# Mutating a minibinder against holo-[acyl-carrier-protein] synthase

The target was holo-[acyl-carrier-protein] synthase from Bacillota.

Target sequence: MIEGIGLDIIELRRIDRLRKKQTRFAERILTERELEIFNDLSDRRQTEFLAGRFAVKEAFSKAKGTGIGKDLSFTDIEVLRAETGQPTITLPLDYQSSSFVSISHSEDYAVAQVVLMKKIEN

Starting binder: SNVFFNFKNPTKEEIEEMLKMQEKHLKIQEEAIAKGEKGESDYTPEELAFLKANYQNFVMVYEFVKKLQ

Predicted starting complex, target first:
Amino acid sequence: MIEGIGLDIIELRRIDRLRKKQTRFAERILTERELEIFNDLSDRRQTEFLAGRFAVKEAFSKAKGTGIGKDLSFTDIEVLRAETGQPTITLPLDYQSSSFVSISHSEDYAVAQVVLMKKIEN
Amino acid sequence: SNVFFNFKNPTKEEIEEMLKMQEKHLKIQEEAIAKGEKGESDYTPEELAFLKANYQNFVMVYEFVKKLQ
Repeated sequence: MIEGIGLDIIELRRIDRLRKKQTRFAERILTERELEIFNDLSDRRQTEFLAGRFAVKEAFSKAKGTGIGKDLSFTDIEVLRAETGQPTITLPLDYQSSSFVSISHSEDYAVAQVVLMKKIEN
Repeated sequence: SNVFFNFKNPTKEEIEEMLKMQEKHLKIQEEAIAKGEKGESDYTPEELAFLKANYQNFVMVYEFVKKLQ
């Protein structure tokens, strides 16, 4: 049923600082398709987007049981909006239909949650 | 990040902690949406629709997890 669950909260201010100190920070977190979306946003919305993707990818990796490391990097995980507007895991491909993802923010924080489900095969 | 809740094969107590945190964030999202509807934020109509869709998705997952209790 539920194989794993994660919720991660990150301060927007922390992501903004990291982004400004490290010239390639966003490229280390985002896939090429996510970067295309990111690059079209205003500066404040860029921090919100990046924080949301950071939070959801952390939550996914920990719900999966591996964490971010040499076997699973931030760019191995991709989250894009479906036509309905809801965020979906598009990489890794085998989680696209067995996960639920939520991302939102406030003035100060981004929040993400991930629910990993196991299909009943019999 | 300030708080991490991530559980593989979660216990009932771990799910309950997660539900309490989800409730706090649902309230924060509701307040942000209300400000946007009143024109008291800098959200575009598209961004506000995005927040509303995100909120409904959070509610759906919250209620799903709650029913497993």

Every structure and outcome here came from computational prediction, not from measurement.

## 1. Glutamine 22 to methionine

With glutamine 22 changed to methionine, the binder likely ranked below the starting design. In the binder's first helix, Gln22 had rested against target Gln113 and hydrogen-bonded to it. Methionine lacks that amide, which may explain the drop, although the variant could not be placed reliably. The starting design remained the incumbent.

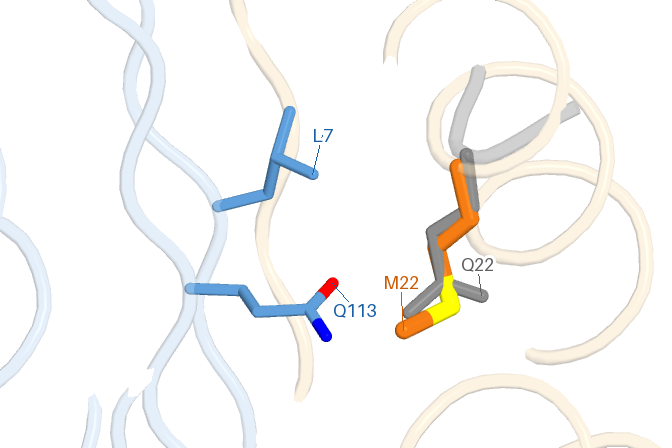
Glutamine 22 (gray) to methionine (orange), overlaid on the earlier pose, with target Leu7 and Gln113 in blue. Only one of the repeated predictions is pictured each time, with dashes for its possible hydrogen bonds; the discussion ignores those that don't recur across predictions.

## 2. Asparagine 2 to methionine

When asparagine 2 became methionine, predicted binding stayed put. On the binder's strand, Asn2 had only grazed target Ile9. Met2 made a backbone hydrogen bond with it and lay against target Glu11 and Tyr109. The added contacts brought no clear benefit, and the mutation was not kept.

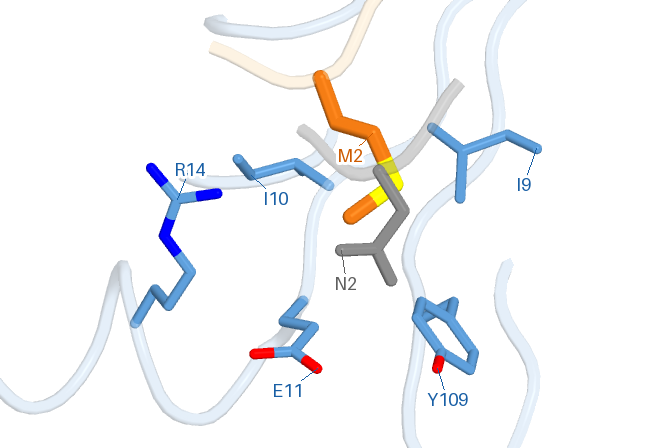
Asparagine 2 to methionine, near target Ile9, Glu11 and Tyr109.

## 3. Phenylalanine 4 to alanine

The phenylalanine 4 to alanine variant was predicted to bind far better and became the incumbent. Phe4 had leaned on target Asp8, whereas Ala4 met target Lys62 in a shifted pose. Binder Phe5 switched its backbone pairing from target Leu7 to Ile5, displacing binder Phe7, and binder Ile28 reached target Ile9. Removing the ring probably let the strand settle into a more favorable register.

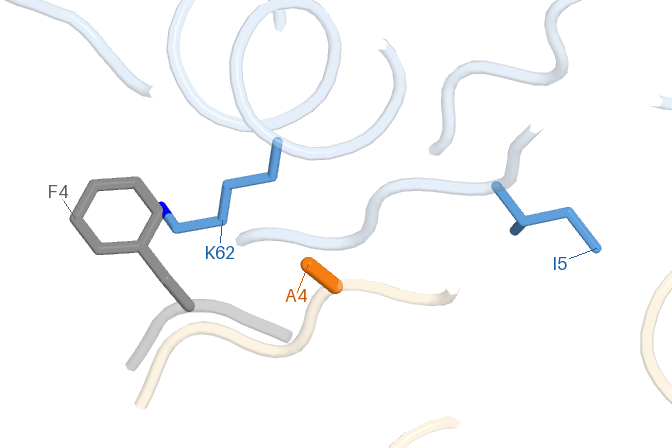
Phenylalanine 4 to alanine, with the old binder overlaid on the new pose beside target Ile5 and Lys62.

## 4. Serine 1 to histidine

The serine 1 to histidine variant lost a great deal of predicted affinity and was dropped. Ser1, at the strand's tip, had no consistent partner, and His1 only brushed target Arg14. The pose shifted, however, returning binder Phe5 and Phe7 to their original backbone partners. That reversal probably mattered more than histidine's own contact.

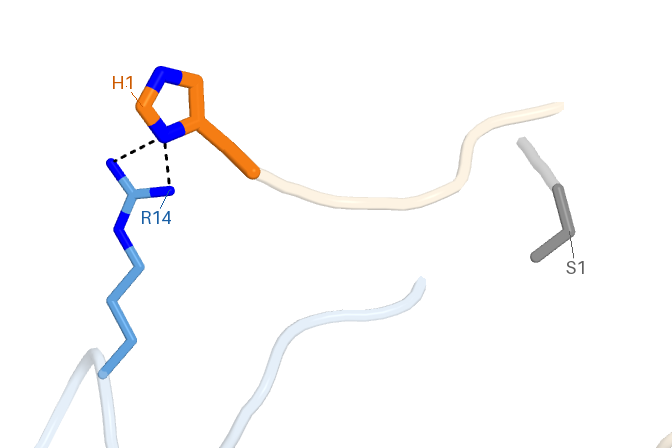
Serine 1 to histidine, with the old binder overlaid on the new pose near target Arg14.

## 5. Leucine 51 to histidine

With leucine 51 changed to histidine, the binder ranked above the incumbent in the predictions and replaced it. Leu51, in the second helix, had hardly reached target Ser104 and His105. His51 sat against both and hydrogen-bonded to the serine, suggesting that a polar ring suited this polar patch better than a hydrocarbon did.

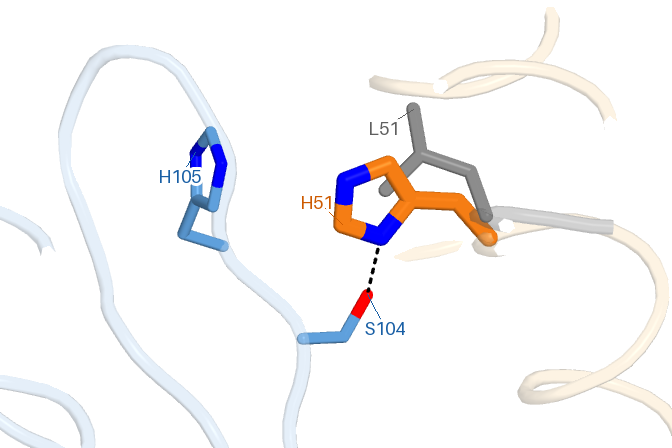
Leucine 51 to histidine, beside target Ser104 and His105.

## 6. Histidine 25 to alanine

When histidine 25 became alanine, predicted binding went up, and the mutation was carried forward. This first-helix position kept its contacts with target Leu7 and Ile9 while giving up Asp8. Binder Val3 gained contact with target Leu7, and binder Met21 and the Ser1 backbone engaged target Ile9. A small side chain plausibly let both helix and strand fit more closely around these hydrophobic residues.

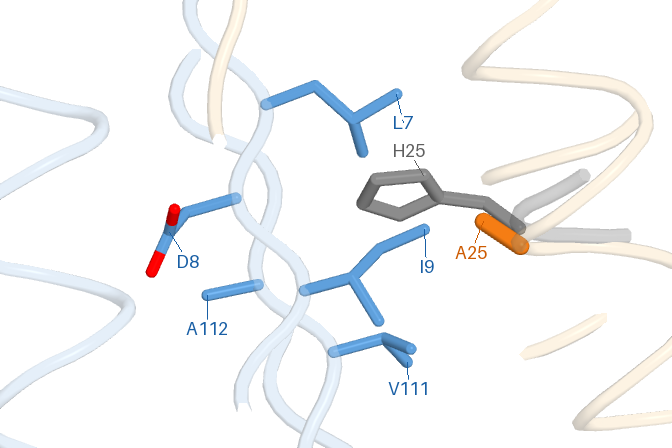
Histidine 25 to alanine, near target Leu7, Asp8 and Ile9.

## 7. Alanine 4 to phenylalanine, phenylalanine 58 to threonine, valine 61 to alanine

This triple variant was predicted to bind worse and was set aside. In the second helix, Phe58 had covered target Leu7, Ser102, Val111, Ala112 and Gln113, while Val61 met target Ile5 and Gln113. Their smaller replacements made only glancing contact, and binder Phe4 touched target Lys62 as alanine had. Lost helix packing was a plausible cause, but the three effects could not be separated.

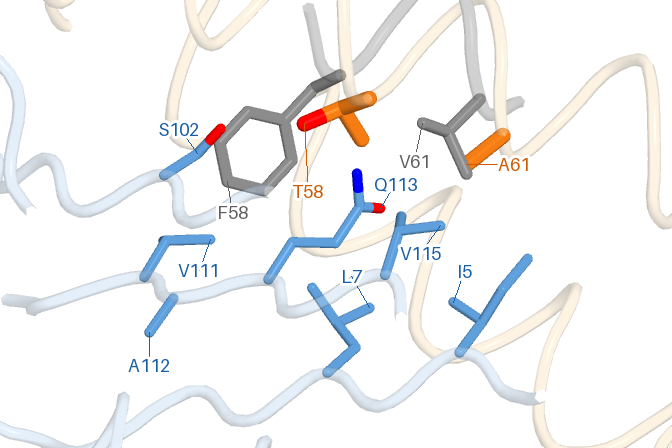
Phenylalanine 58 to threonine and valine 61 to alanine, near target Ile5, Leu7, Val111 and Gln113.

## 8. Alanine 25 to tryptophan

The alanine 25 to tryptophan variant lost predicted affinity, so alanine stayed. Trp25 kept target Ile9 and traded Leu7 for Ser104, His105 and Val111. Meanwhile, binder Ile28 lost target Ile9 and Val111, and binder Gln29 exchanged target Val111 for a hydrogen bond to Ser104. The large ring seemed to make its contacts at its neighbors' expense.

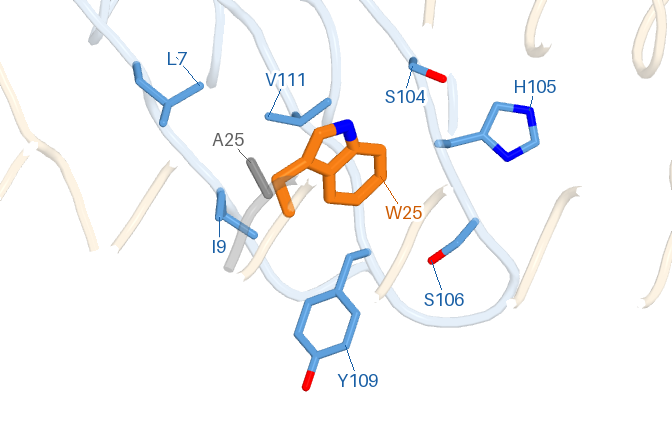
Alanine 25 to tryptophan, among target Ile9, Ser104, His105 and Val111.

## 9. Phenylalanine 58 to tyrosine

With phenylalanine 58 changed to tyrosine, the binder likely ranked alongside the incumbent, which was retained. Tyr58 preserved most of the ring's packing and hydrogen-bonded to the backbone of target Ser102 and Val111. Binder Ile28 and Gln29 lost touch with that valine, perhaps offsetting the new bonds.

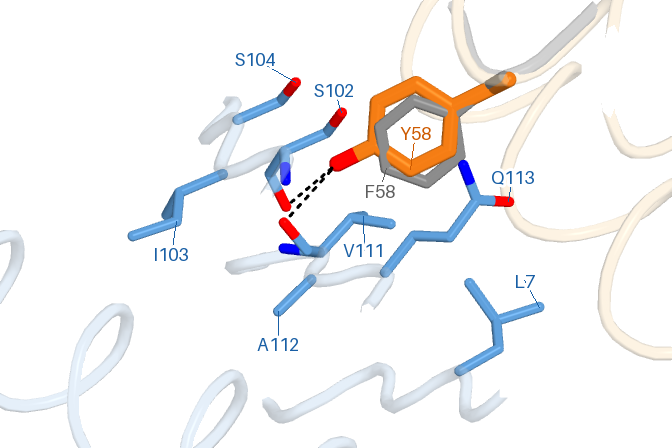
Phenylalanine 58 to tyrosine, among target Leu7, Ser102, Val111 and Gln113.

## 10. Asparagine 2 to serine

When asparagine 2 became serine, modelled binding held steady, and the incumbent stood. Asn2 had by now been lying against target Asp8 and Lys62, with a hydrogen bond to Glu58. Ser2 bonded to target Lys62 and, through its backbone, to Asp8, apparently an even exchange of polar contacts.

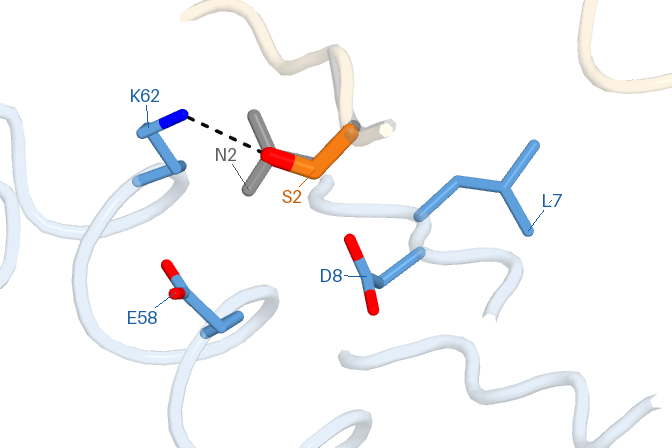
Asparagine 2 to serine, near target Asp8, Glu58 and Lys62.

## 11. Alanine 4 to glutamate

The alanine 4 to glutamate variant was predicted to bind about equally and was not adopted. Ala4 had touched target Lys62, but Glu4 formed no salt bridge there and merely skimmed target Gly65 and Thr66. Binder Ser1 and Val3 also lost backbone bonds, so the contacts did not explain the tie.

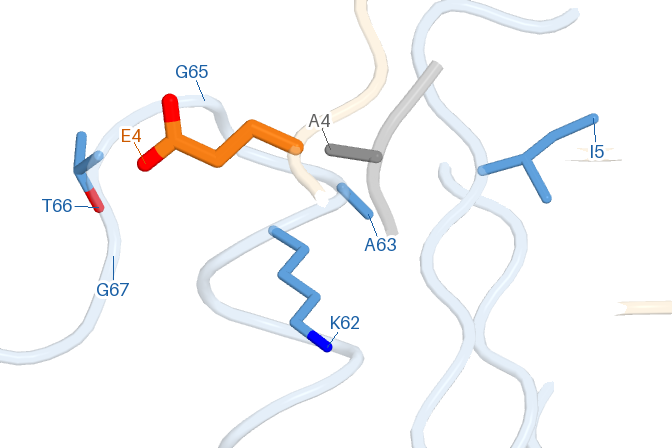
Alanine 4 to glutamate, near target Lys62, Gly65 and Thr66.

## 12. Tyrosine 43 to threonine

The tyrosine 43 to threonine variant kept its predicted affinity without displacing the incumbent. Tyr43, in the loop between the helices, had hydrogen-bonded to the backbone of target His105. Thr43 found no lasting partner, which suggested that the bond was dispensable.

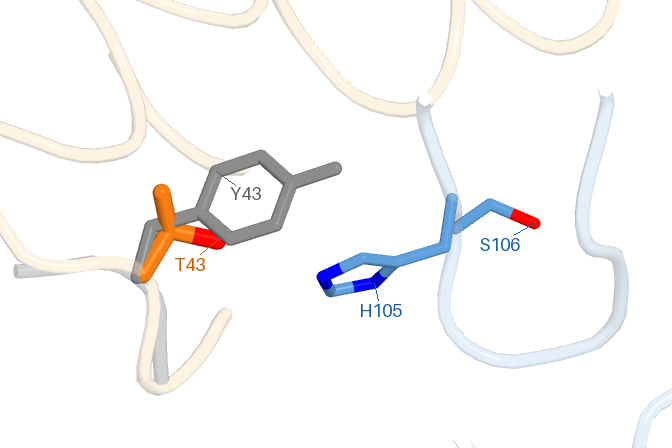
Tyrosine 43 to threonine, near target His105 and Ser106.

## 13. Aspartate 42 to alanine

With aspartate 42 changed to alanine, the binder likely ranked level with the incumbent, and aspartate stayed. The loop's salt bridge to target Arg44 gave way to faint contact with Arg44 and Arg45. Salt bridges often contribute little when water competes for the charges, as may have happened here.

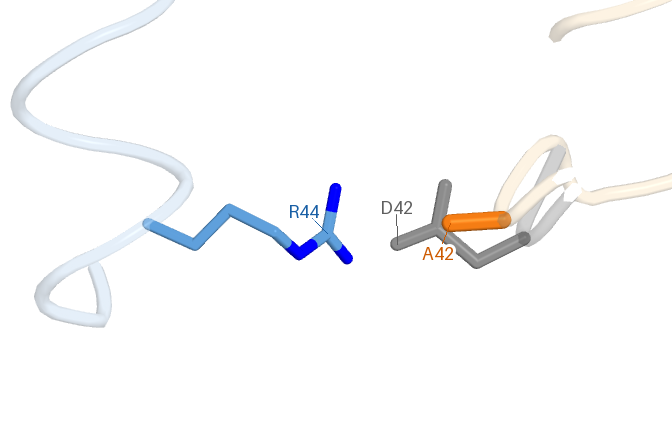
Aspartate 42 to alanine, beside target Arg44.

## 14. Methionine 18 to arginine, glutamine 29 to arginine, asparagine 57 to tyrosine

When these mutations were combined, predicted binding fell sharply, and none was kept. In the first helix, Met18 had covered target Ile5 and Leu7, and Gln29 had met target Val111. Binder Asn57 had only grazed target Ser102 and Gln113. Charges facing hydrophobic surface could have been costly, but no reliable pose emerged and no single mutation could be blamed.

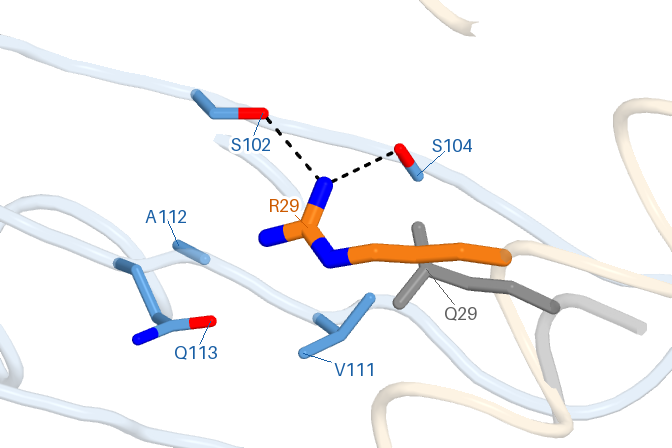
Glutamine 29 to arginine, with target Ser102, Ser104, Val111 and Gln113.

## 15. Phenylalanine 5 to leucine, phenylalanine 7 to methionine, tyrosine 43 to tryptophan

This variant was predicted to bind better, and all three mutations entered the incumbent. Binder Leu5 kept the backbone bond to target Ile5 without the former packing. Just past the strand, Met7 retained target Ile2, Glu3 and Ile5 and added a backbone bond to Glu3. Binder Trp43 rested against target His105 in place of tyrosine's hydrogen bond. Longer backbone pairing may have helped, though the gain belonged to the set.

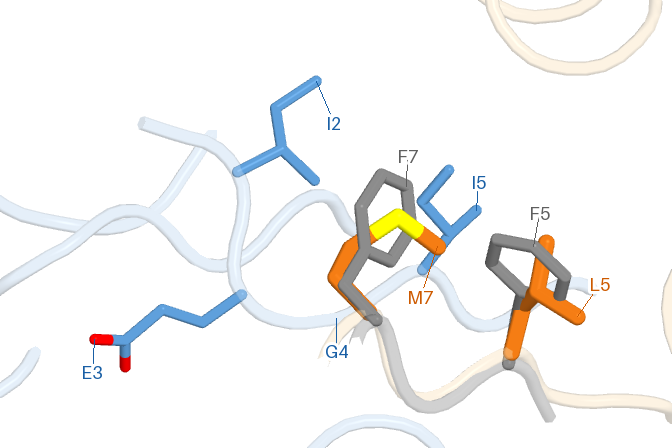
Phenylalanine 7 to methionine and phenylalanine 5 to leucine, along target Ile2, Glu3, Gly4 and Ile5.

## 16. Lysine 35 to leucine

The lysine 35 to leucine variant held its computed affinity and was not carried forward. Lys35, late in the first helix, had formed a salt bridge with target Glu107, while Leu35 made no persistent contact. This charge pair also appeared to contribute little.

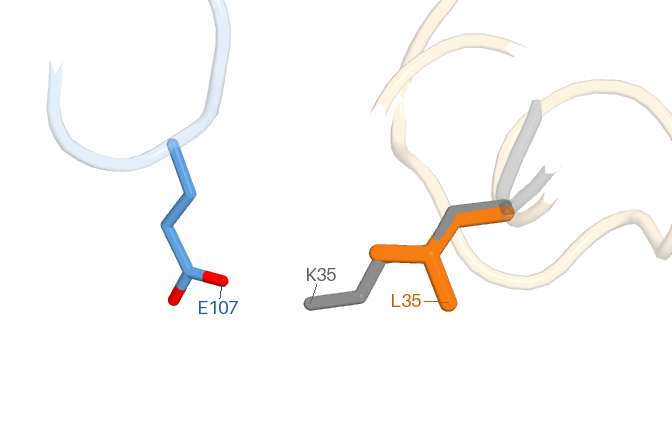
Lysine 35 to leucine, near target Glu107.

## 17. Methionine 18 to tryptophan, phenylalanine 50 to glutamate, phenylalanine 58 to serine

With these mutations, the binder likely ranked below the incumbent, which stayed. In a shifted pose, binder Trp18 kept target Ile5 but swapped Leu7 for Gly6 and Gln113. Binder Glu50 exchanged packing against target Arg81 and Pro87 for a salt bridge to Arg45. Binder Ser58 replaced broad ring contact with hydrogen bonds to target Ser102, Ser104 and Gln113. The polar gains may not have repaid the lost packing, although no mutation was tested alone.

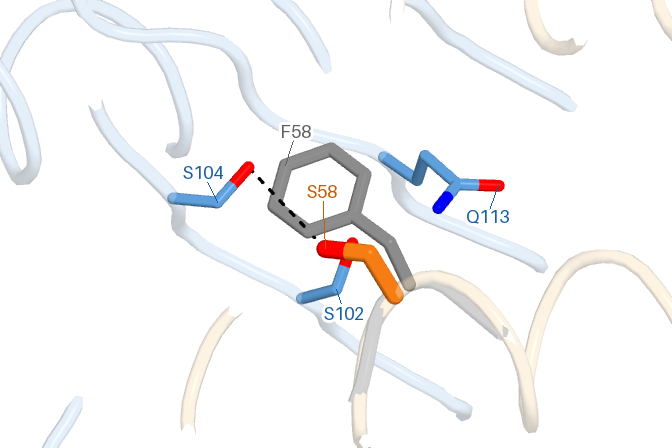
Phenylalanine 58 to serine, with the old binder overlaid on the new pose near target Ser102, Ser104 and Gln113.

## 18. Asparagine 57 to threonine

When asparagine 57 became threonine, predicted binding stayed about level, leaving the incumbent in place. Asn57 had hydrogen-bonded from the second helix to target Ser102, whereas Thr57 only brushed target Ser102 and Gln113. That bond seemed optional.

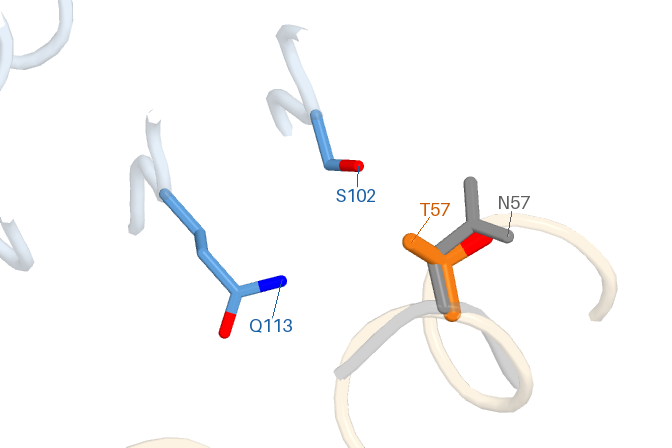
Asparagine 57 to threonine, near target Ser102 and Gln113.

## 19. Serine 1 to asparagine

The serine 1 to asparagine variant was expected to bind about equally, and serine was retained. Both residues paired with target Ile9 through the backbone, which probably explained why this modest side-chain change mattered little.

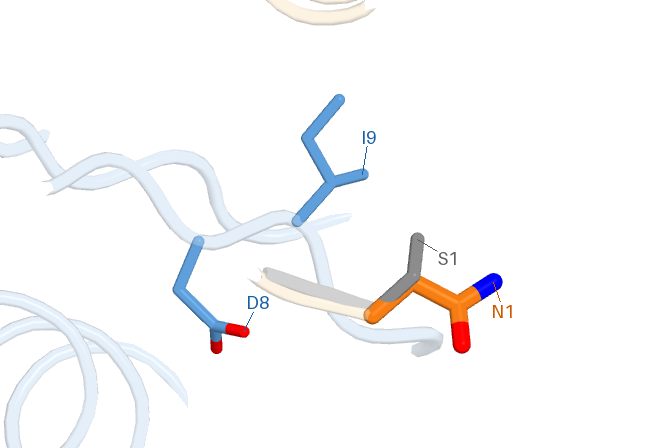
Serine 1 to asparagine, beside target Asp8 and Ile9.

## The best design and what the predictions favored

The final incumbent carried Ala4, Leu5, Met7, Ala25, Trp43 and His51. It ranked far above the start, with a confidently predicted interface.

Final binder: SNVALNMKNPTKEEIEEMLKMQEKALKIQEEAIAKGEKGESDWTPEELAFHKANYQNFVMVYEFVKKLQ

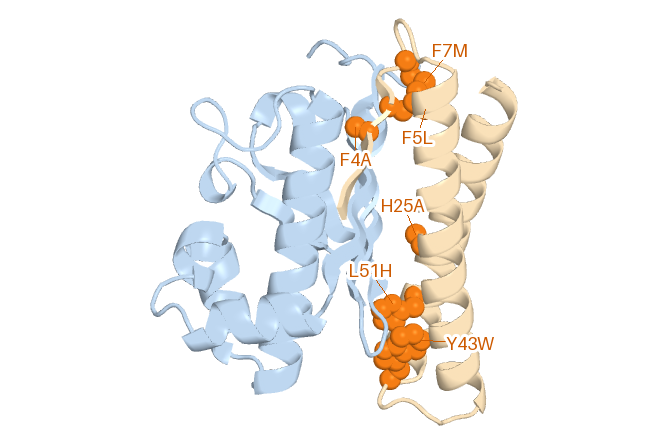
The final complex, with the target pale blue, the binder pale orange and side chains that differ from the start as orange spheres.

The predictions favored a binder whose residues 1, 3, 5 and 7 paired through the backbone with target Ile9, Leu7, Ile5 and Glu3, respectively. Alanine suited binder position 4 and glutamate was tolerated, while serine or asparagine served at position 1. Phenylalanine at 4 or histidine at 1 was best avoided.

Over target Ile5, Leu7, Ile9 and Val111, the favored helices presented hydrophobic Met18, Ile28 and Val61, a small alanine at 25 and an aromatic ring at 58. Histidine at binder position 51 suited the polar patch at target Ser104 and His105. The binder's salt bridges at 35 and 42 and hydrogen bonds at 43 and 57 were individually expendable.

The predictions argued against large rings at binder position 25 and, in the starting pose, methionine at 22. Less certainly, because those mutations came in groups, they also disfavored arginine at 18 and 29 and smaller side chains at 58 and 61.